# Designing a nanobody against a DNA repair methyltransferase

The target is methylated-DNA--[protein]-cysteine S-methyltransferase from Acidobacteriota.

Target sequence: MAQIPWNQRVWRLVNRIPEGRVASYGQIARLLGEPRKARHVGYALAATPPGLIIPWQRVVNGQGRISFPEHSEKYRRQRGKLEDEGVEFSESGRINLRLFGWQPEG

Starting nanobody, numbered sequentially along the chain: QVQLQESGGGLVQAGDSLRLSCAASGRDFSFYRIGWFRQAPGKEREFVAASLLREYYADSVKGRFTISRNNAKNTVYLQMNSLKPEDTAVYYCVAVLAGRGRGGLPANSYDYWGQGTQVTVSS

Predicted complex (target, then binder):
């Protein structure tokens, strides 16, 4: 029935997140009509082909946190990219989704 | 639209303190990163300080200047202590909607600019 594979649907939707905004894995899954597949959004992002450039850094968990461990290189890279886009983190590492959350319907 | 009006500039001597105010008009002040740039004669505009949830300062003013904001009064303040002649400049209040702009600090990240207020520090 679905003509476009799940991973490609995730990549296309994530590519629409504007600079300086973030979306949660759950939000992406819900917008794709699959509210129970938040983890599969993460899998799709991890499977991004080397030649496909998408703003993966703009996807965070439902608490506004980066999902990688805070000591990891991937955490530092994602946080740095988001801070370069003007996104702010609290002292606990949380992003205020009211200020920085993506609102695709305007 | 957002309109910004600076006040509090003037002529002071080195070592003095001065407080600048920026009154903002428009909607949802708490959604804006608001800050200060300055421009000395013959120089490019220079970042001074900005505030939203965190405060940012240029290295040249850290420890001497303090930015604060009062969202209820739609006002941002720049407390400038231990003023030096090199702080002489026109100070501009600046604003950008949170989640817009690159890196948060470059001048081209700010969409709204006040008219500026002159600060002159004599030696």
């Amino acid at each position: 029935m679905a003509q476009i594979p799940w991973n490609q649907r995730v990549w296309r939707l994530v590519n629409r997140i504007p600079e300086g905004r973030v979306a949660s894995y759950g939000q992406i899954a819900r917008l794709l009509g699959e509210p129970r597949k938040a983890r599969h959004v993460g899998y799709a992002l991890a499977a991004t082909p080397p030649g496909l450039i998408i703003p993966w850094q703009r996807v965070v968990n439902g608490q506004g946190r980066i999902s990688f461990p805070e000591h990891s290189e991937k955490y530092r890279r994602q946080r740095g990219k988001l801070e370069d886009e003007g996104v702010e983190f609290s002292e606990s590492g949380r992003i205020n989704l009211r200020l920085f959350g993506w609102q695709p319907e305007g | 639209q957002v309109q910004l009006q600076e006040s509090g500039g003037g002529l002071v001597q080195a070592g003095d303190s001065l407080r600048l105010s920026c009154a903002a008009s428009g909607r949802d002040f708490s959604f804006y990163r608001i800050g200060w740039f300055r421009q000395a004669p013959g120089k490019e505009r220079e970042f001074v300080a900005a505030s939203l949830l965190r405060e940012y300062y240029a290295d040249s003013v850290k420890g001497r200047f303090t930015i604060s904001r009062n969202n209820a009064k739609n006002t941002v303040y720049l407390q400038m202590n231990s003023l030096k002649p090199e702080d002489t400049a026109v100070y501009y209040c600046v604003a950008v909607l949170a989640g817009r702009g690159r890196g948060g600090l470059p001048a081209n990240s700010y969409d709204y600019w006040g008219q500026g207020t002159q600060v002159t520090v004599s030696s």

Every structure and binding outcome here comes from computation rather than measurement.

## CDR3 and the target's acidic residues

The first design combines Phe31Asp, Gly99Arg, Gly101Ser and Arg102Asn. In the starting nanobody, our baseline, Phe31 rests on target Arg98 and Leu99, Arg102 forms a salt bridge with target Glu19, and both glycines only graze the surface. Predicted affinity is lower. No reliable binding arrangement emerges, and the mutations cannot be judged separately.

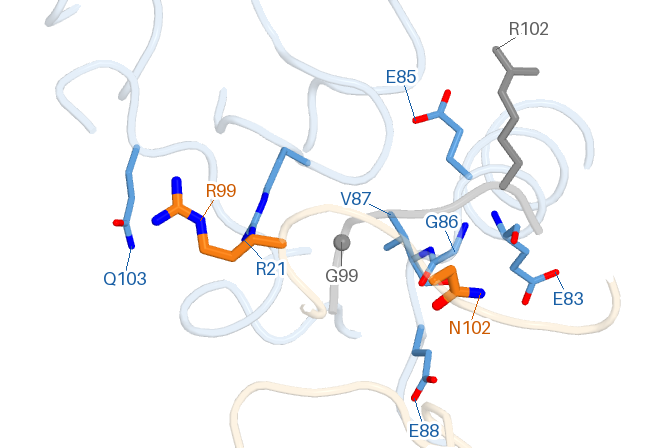
Arg102Asn and Gly99Arg with target Arg21, Glu83, Glu85 and Glu88, showing old side chains in gray, new ones in orange and target residues in blue. Each close-up shows one of several predicted models, with close polar atoms joined by dashes; the description keeps to bonds found in a majority of the models.

Gly101Leu alone replaces a glycine that brushes target Glu85 and Gly86. It is predicted to be harmful, and the nanobody's placement becomes uncertain. Leucine may be too bulky here, or the loop may need glycine's flexibility.

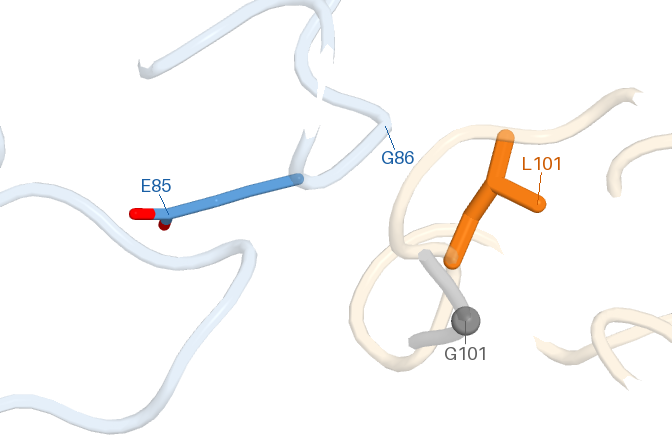
Gly101Leu beside target Glu85 and Gly86.

Gly103Arg changes a residue with only a glancing contact to target Gly86. The modelled interaction gets stronger, and this design becomes the baseline. Arg103 lies against target Glu83 and Asp84, forming a salt bridge with Glu83 and a hydrogen bond to its backbone. A long, positive side chain probably suits this acidic stretch of helix.

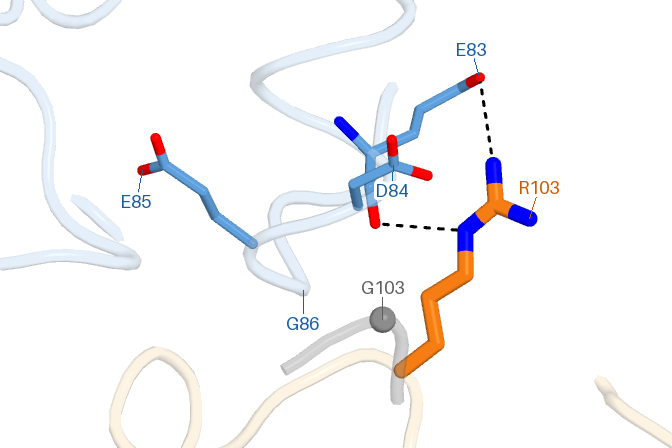
Gly103Arg with target Glu83, Asp84, Glu85 and Gly86.

## CDR1, CDR2 and the surface around target Glu88

Arg33Lys alters a CDR1 residue that pairs with target Glu88 and hydrogen-bonds to the backbone of target Gly86. The mutation is predicted to be harmless but brings no gain, so the baseline keeps arginine. Lys33 retains only a faint contact with Glu88, suggesting that those bonds are dispensable while the position stays positive.

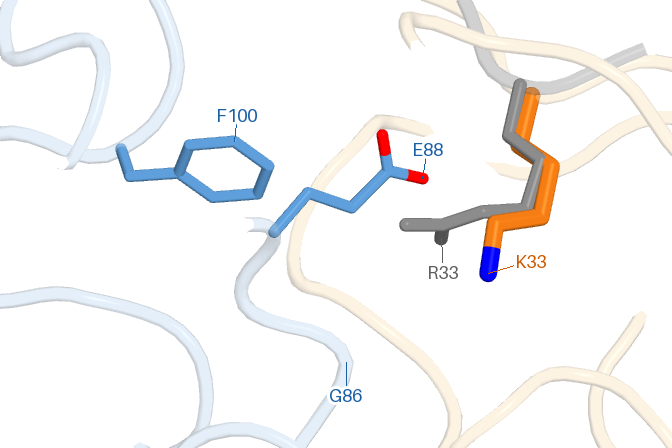
Arg33Lys with target Gly86, Glu88 and Phe100.

Next come Phe31Ile, Leu52Phe and Arg102Lys. Phe31 sits on target Arg98 and Leu99, Leu52 on target Glu88, Leu99 and Phe100, and Arg102 pairs with target Glu19. Predicted affinity is much lower, with no dependable model of the complex. Each mutation preserves hydrophobicity or charge, so side-chain shape may matter.

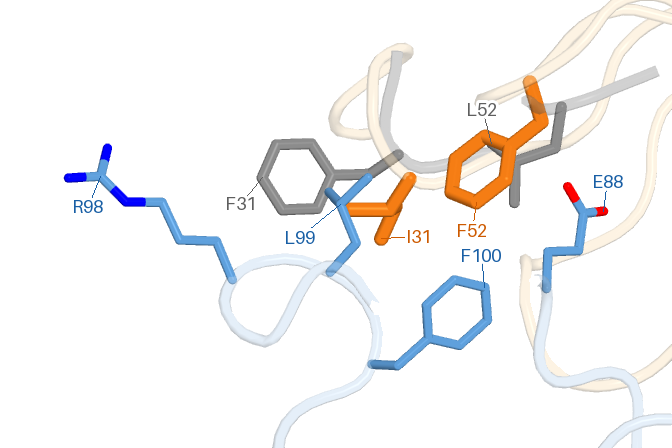
Leu52Phe and Phe31Ile with target Glu88, Arg98, Leu99 and Phe100.

Another design carries Phe31Asp, Ile34Met, Leu53Tyr and Arg103Val. Phe31 and Leu53 both lean on target Leu99, Leu53's backbone bonds to target Glu88, Arg103 pairs with target Glu83, and Ile34 has no steady contact. The modelled interaction gets far weaker, and docking is uncertain. Losing a salt bridge and putting charge against a leucine are both plausible costs.

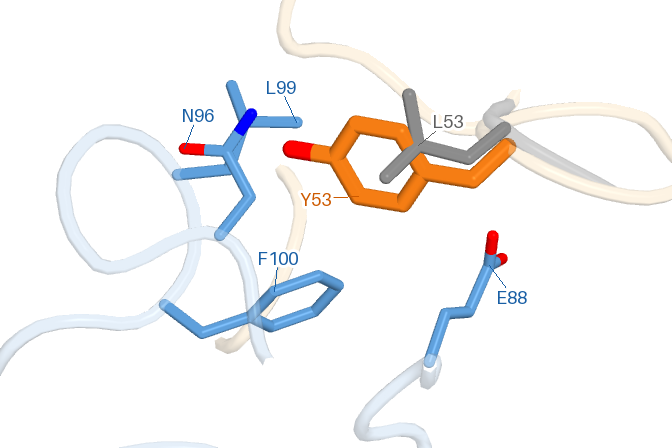
Leu53Tyr with target Glu88, Asn96, Leu99 and Phe100.

Leu52Trp, Leu53Ile and Gly101Ala change both leucines that meet target Glu88 and Leu99, plus the glycine skimming target Glu85. The combination is predicted to be very harmful and yields no trustworthy complex. Tryptophan could crowd the interface, or alanine could restrict CDR3.

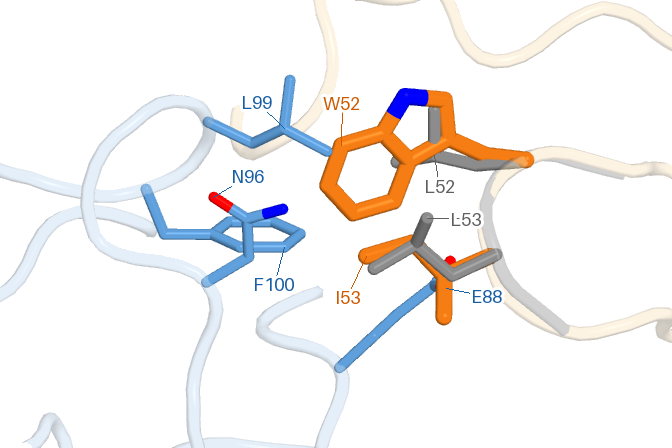
Leu53Ile and Leu52Trp with target Glu88, Asn96, Leu99 and Phe100.

Leu52Tyr, Tyr56Leu, Gly99Ser and Arg103Leu follow. Leu52 and Tyr56 both lie against target Glu88, with Tyr56 also hydrogen-bonding to it. Binder Gly99 skims target Glu19 to Arg21 and Phe100, while Arg103 grips target Glu83. Predicted affinity is far lower, and the nanobody finds no clear position. Another ring at 52 and the lost charge at 103 are suspects, though neither is isolated.

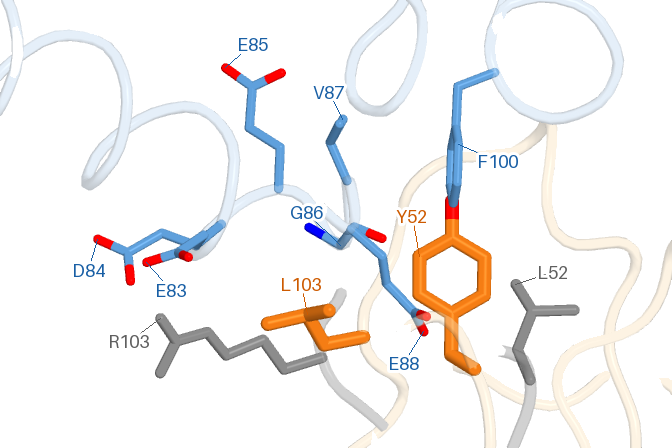
Arg103Leu and Leu52Tyr with target Glu83, Asp84, Glu88 and Phe100.

Ile34Met, Leu53Ile and Arg102Gly now appear together. Ile34 makes no lasting contact, Leu53 meets target Glu88 and Leu99, and Arg102 holds the salt bridge to target Glu19. The modelled interaction gets much stronger, and all three mutations enter the baseline.

Ile53 keeps the backbone bond to Glu88 and nestles against target Glu88, Ser90 and Leu99, while Met34 still has no steady contact. Gly102 gives up Glu19 and lightly touches target Glu83 to Gly86, and Arg103 gains a salt bridge with target Asp84. Binder Arg54 and Tyr56 lose their hydrogen bonds to Glu88. Broader packing and a more pliable CDR3 may outweigh these losses, but no single mutation can take the credit.

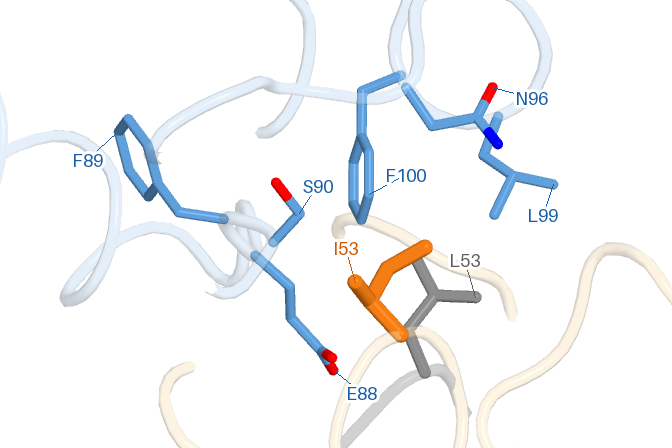
Leu53Ile with target Glu88, Ser90, Leu99 and Phe100.

Ile53Tyr alone replaces the side chain now set against target Glu88, Ser90 and Leu99. Predicted affinity is much lower. The nanobody docks differently, with Tyr53 against target Arg77, Gly80 and Lys81 and its backbone bonded to target Asp84. The original site probably accommodates a compact aliphatic group better than a large ring.

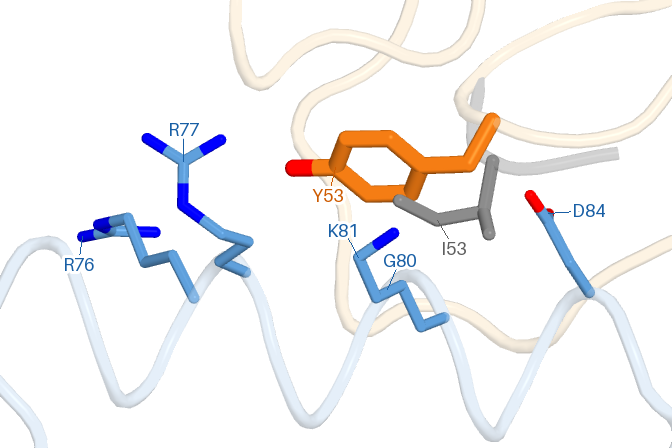
Ile53Tyr with target Arg76, Arg77, Gly80, Lys81 and Asp84.

## The rim near target Arg21 and Arg98

Ser30Glu, Tyr56Lys and Leu97Gln all affect light contacts: Ser30 with target Arg98 and Leu99, Tyr56 with target Glu88, and Leu97 with target Arg21. Together they are predicted to be very harmful. The complex is too uncertain for its contacts to explain why.

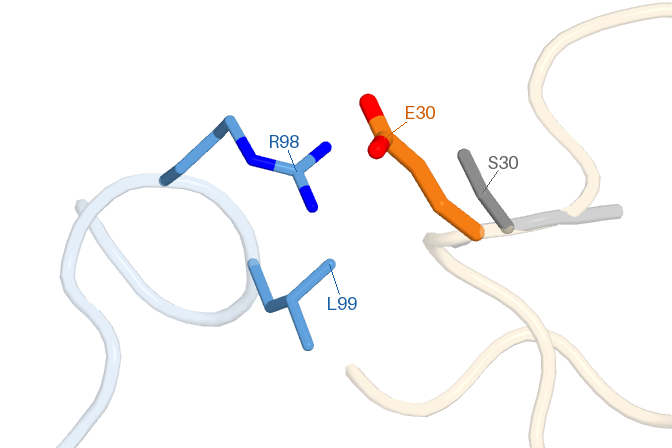
Ser30Glu beside target Arg98 and Leu99.

Leu97Gln is then made alone, at the residue grazing target Arg21. The modelled interaction gets much weaker. Gln97 grazes Arg21 just as leucine does, while binder Ile53 loses its packing on target Ser90 and binder Arg54 regains its backbone bond to target Glu88. These small shifts do not readily account for so large a drop.

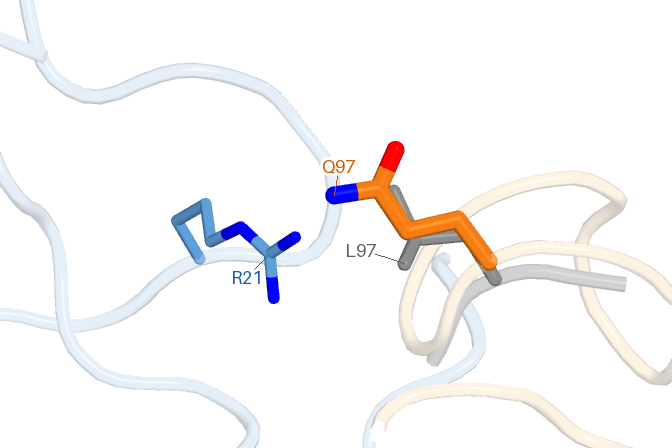
Leu97Gln beside target Arg21.

The next design groups Ser30Glu, Leu97Gln, Pro106Thr and Asp111Ser. Ser30 and Leu97 make the same light contacts, and neither Pro106 nor Asp111 steadily touches the target. This set is predicted to be helpful and becomes the baseline.

Glu30 brushes target Leu99 without forming a salt bridge to Arg98, Gln97 stays near Arg21, and Thr106 and Ser111 remain out of steady contact. Binder Arg54 recovers its backbone bond to target Glu88, but it also does so with Leu97Gln alone, so the contacts leave the gain unexplained. The other mutations may reshape the loops enough to accommodate glutamine.

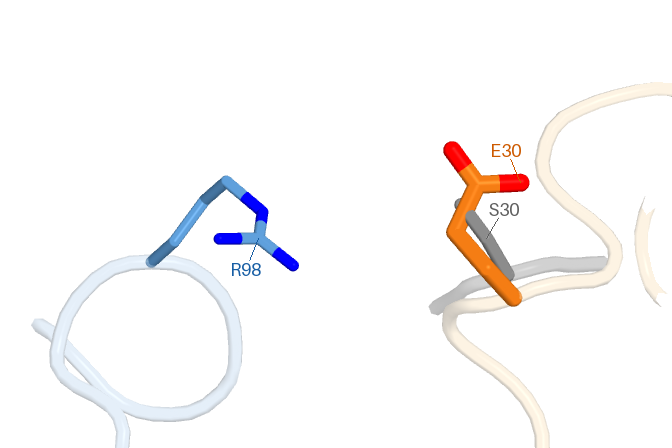
Ser30Glu beside target Arg98.

## CDR2 and CDR3 along target Glu83 to Glu88

Leu52Met, Arg54Ser and Tyr56Gly all alter CDR2. Leu52 rests on target Glu88 and Leu99, Arg54 makes the backbone bond to Glu88, and Tyr56 just reaches that glutamate. Predicted affinity is far lower, with no convincing bound structure. Removing two large side chains may leave the loop poorly supported, though Met52 could also contribute.

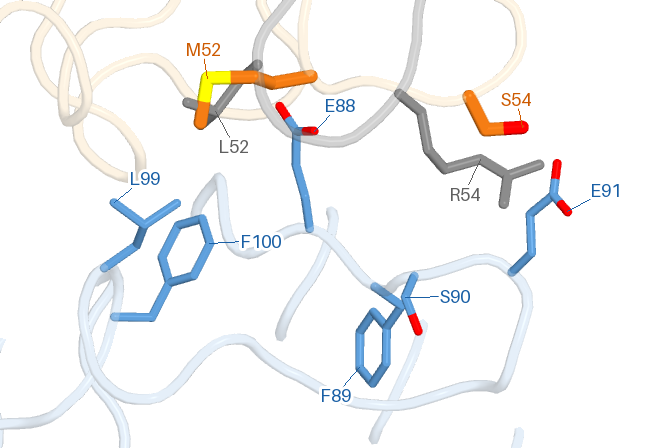
Leu52Met and Arg54Ser with target Glu88, Ser90, Leu99 and Phe100.

Arg54Glu, Gly102Arg and Arg103Lys change the residue bonded to target Glu88, the glycine skimming target Glu83 to Gly86, and the arginine paired with Glu83 and Asp84. They are predicted to be strongly harmful, and the binding arrangement is unresolved. Glu54 may repel nearby glutamates, Arg102 may crowd the loop, and lysine may not reproduce arginine's broad hold on the acidic pair.

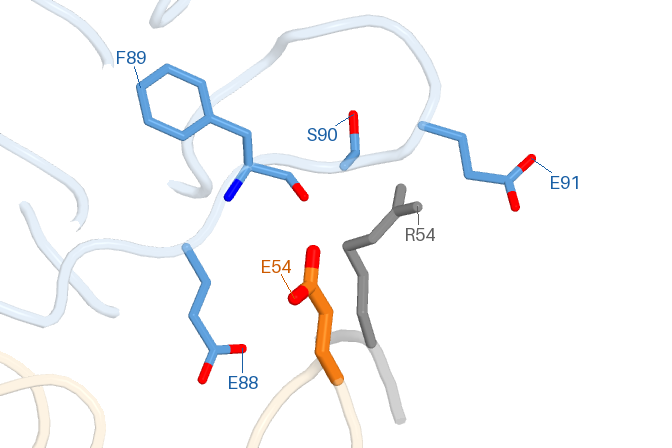
Arg54Glu with target Glu88, Phe89, Ser90 and Glu91.

Gly102Ala adds just a methyl group to the residue skimming target Glu83 to Gly86. The modelled interaction gets far weaker, so glycine stays. Ala102 forms a backbone-to-backbone hydrogen bond with target Glu85, binder Gly99 gains a backbone bond to target Arg21, and binder Leu52 packs against target Phe100. However, Arg103 loses its salt bridge with Glu83. Glycine probably permits a loop shape that aims Arg103 at both acids, which seems to matter more than the added contacts.

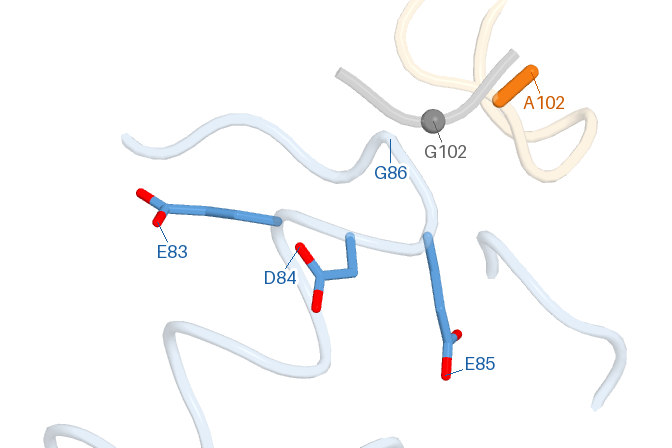
Gly102Ala with target Glu83, Asp84, Glu85 and Gly86.

## What this target wants from a binder

The best design is the baseline carrying Ser30Glu, Ile34Met, Leu53Ile, Leu97Gln, Arg102Gly, Gly103Arg, Pro106Thr and Asp111Ser. Its complex is modelled with confidence, and its predicted affinity is much higher than the starting nanobody's.

Its sequence: QVQLQESGGGLVQAGDSLRLSCAASGRDFEFYRMGWFRQAPGKEREFVAASLIREYYADSVKGRFTISRNNAKNTVYLQMNSLKPEDTAVYYCVAVQAGRGGRGLTANSYSYWGQGTQVTVSS

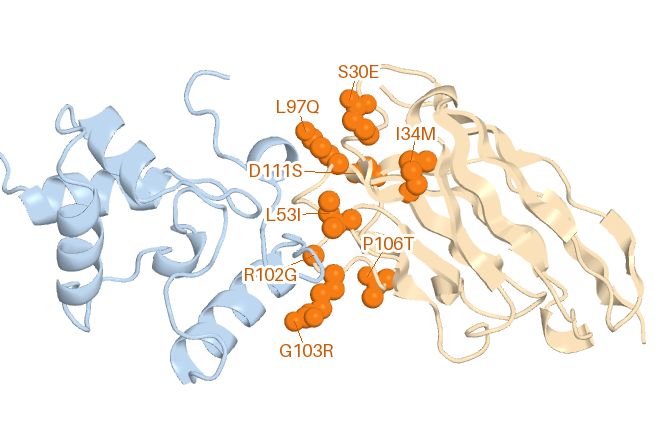
The whole final complex, with the target in pale blue, the binder in pale orange and side chains that differ from the start as orange spheres.

The predictions favor positive charge facing the target's acids: arginine at binder position 103 for Glu83 and Asp84, and arginine or lysine at 33 near Glu88. They also favor glycines at 101 and 102, which probably let CDR3 fit along this surface.

Around target Leu99, they favor hydrophobic packing by binder Phe31, Leu52 and Ile53, although the preferences at 31 and 52 rest only on combined mutations. Backbone hydrogen bonds complete the interface, from binder Ile53 and Arg54 to target Glu88 and from binder Ala98, which also rests on target Phe100, to target Arg21.

The predictions argue against tyrosine at binder position 53, leucine at 101, even alanine at 102, and glutamine at 97 on its own. Less directly, they discourage aromatic rings at 52, aspartate at 31, glutamate at 54 and any loss of arginine at 103.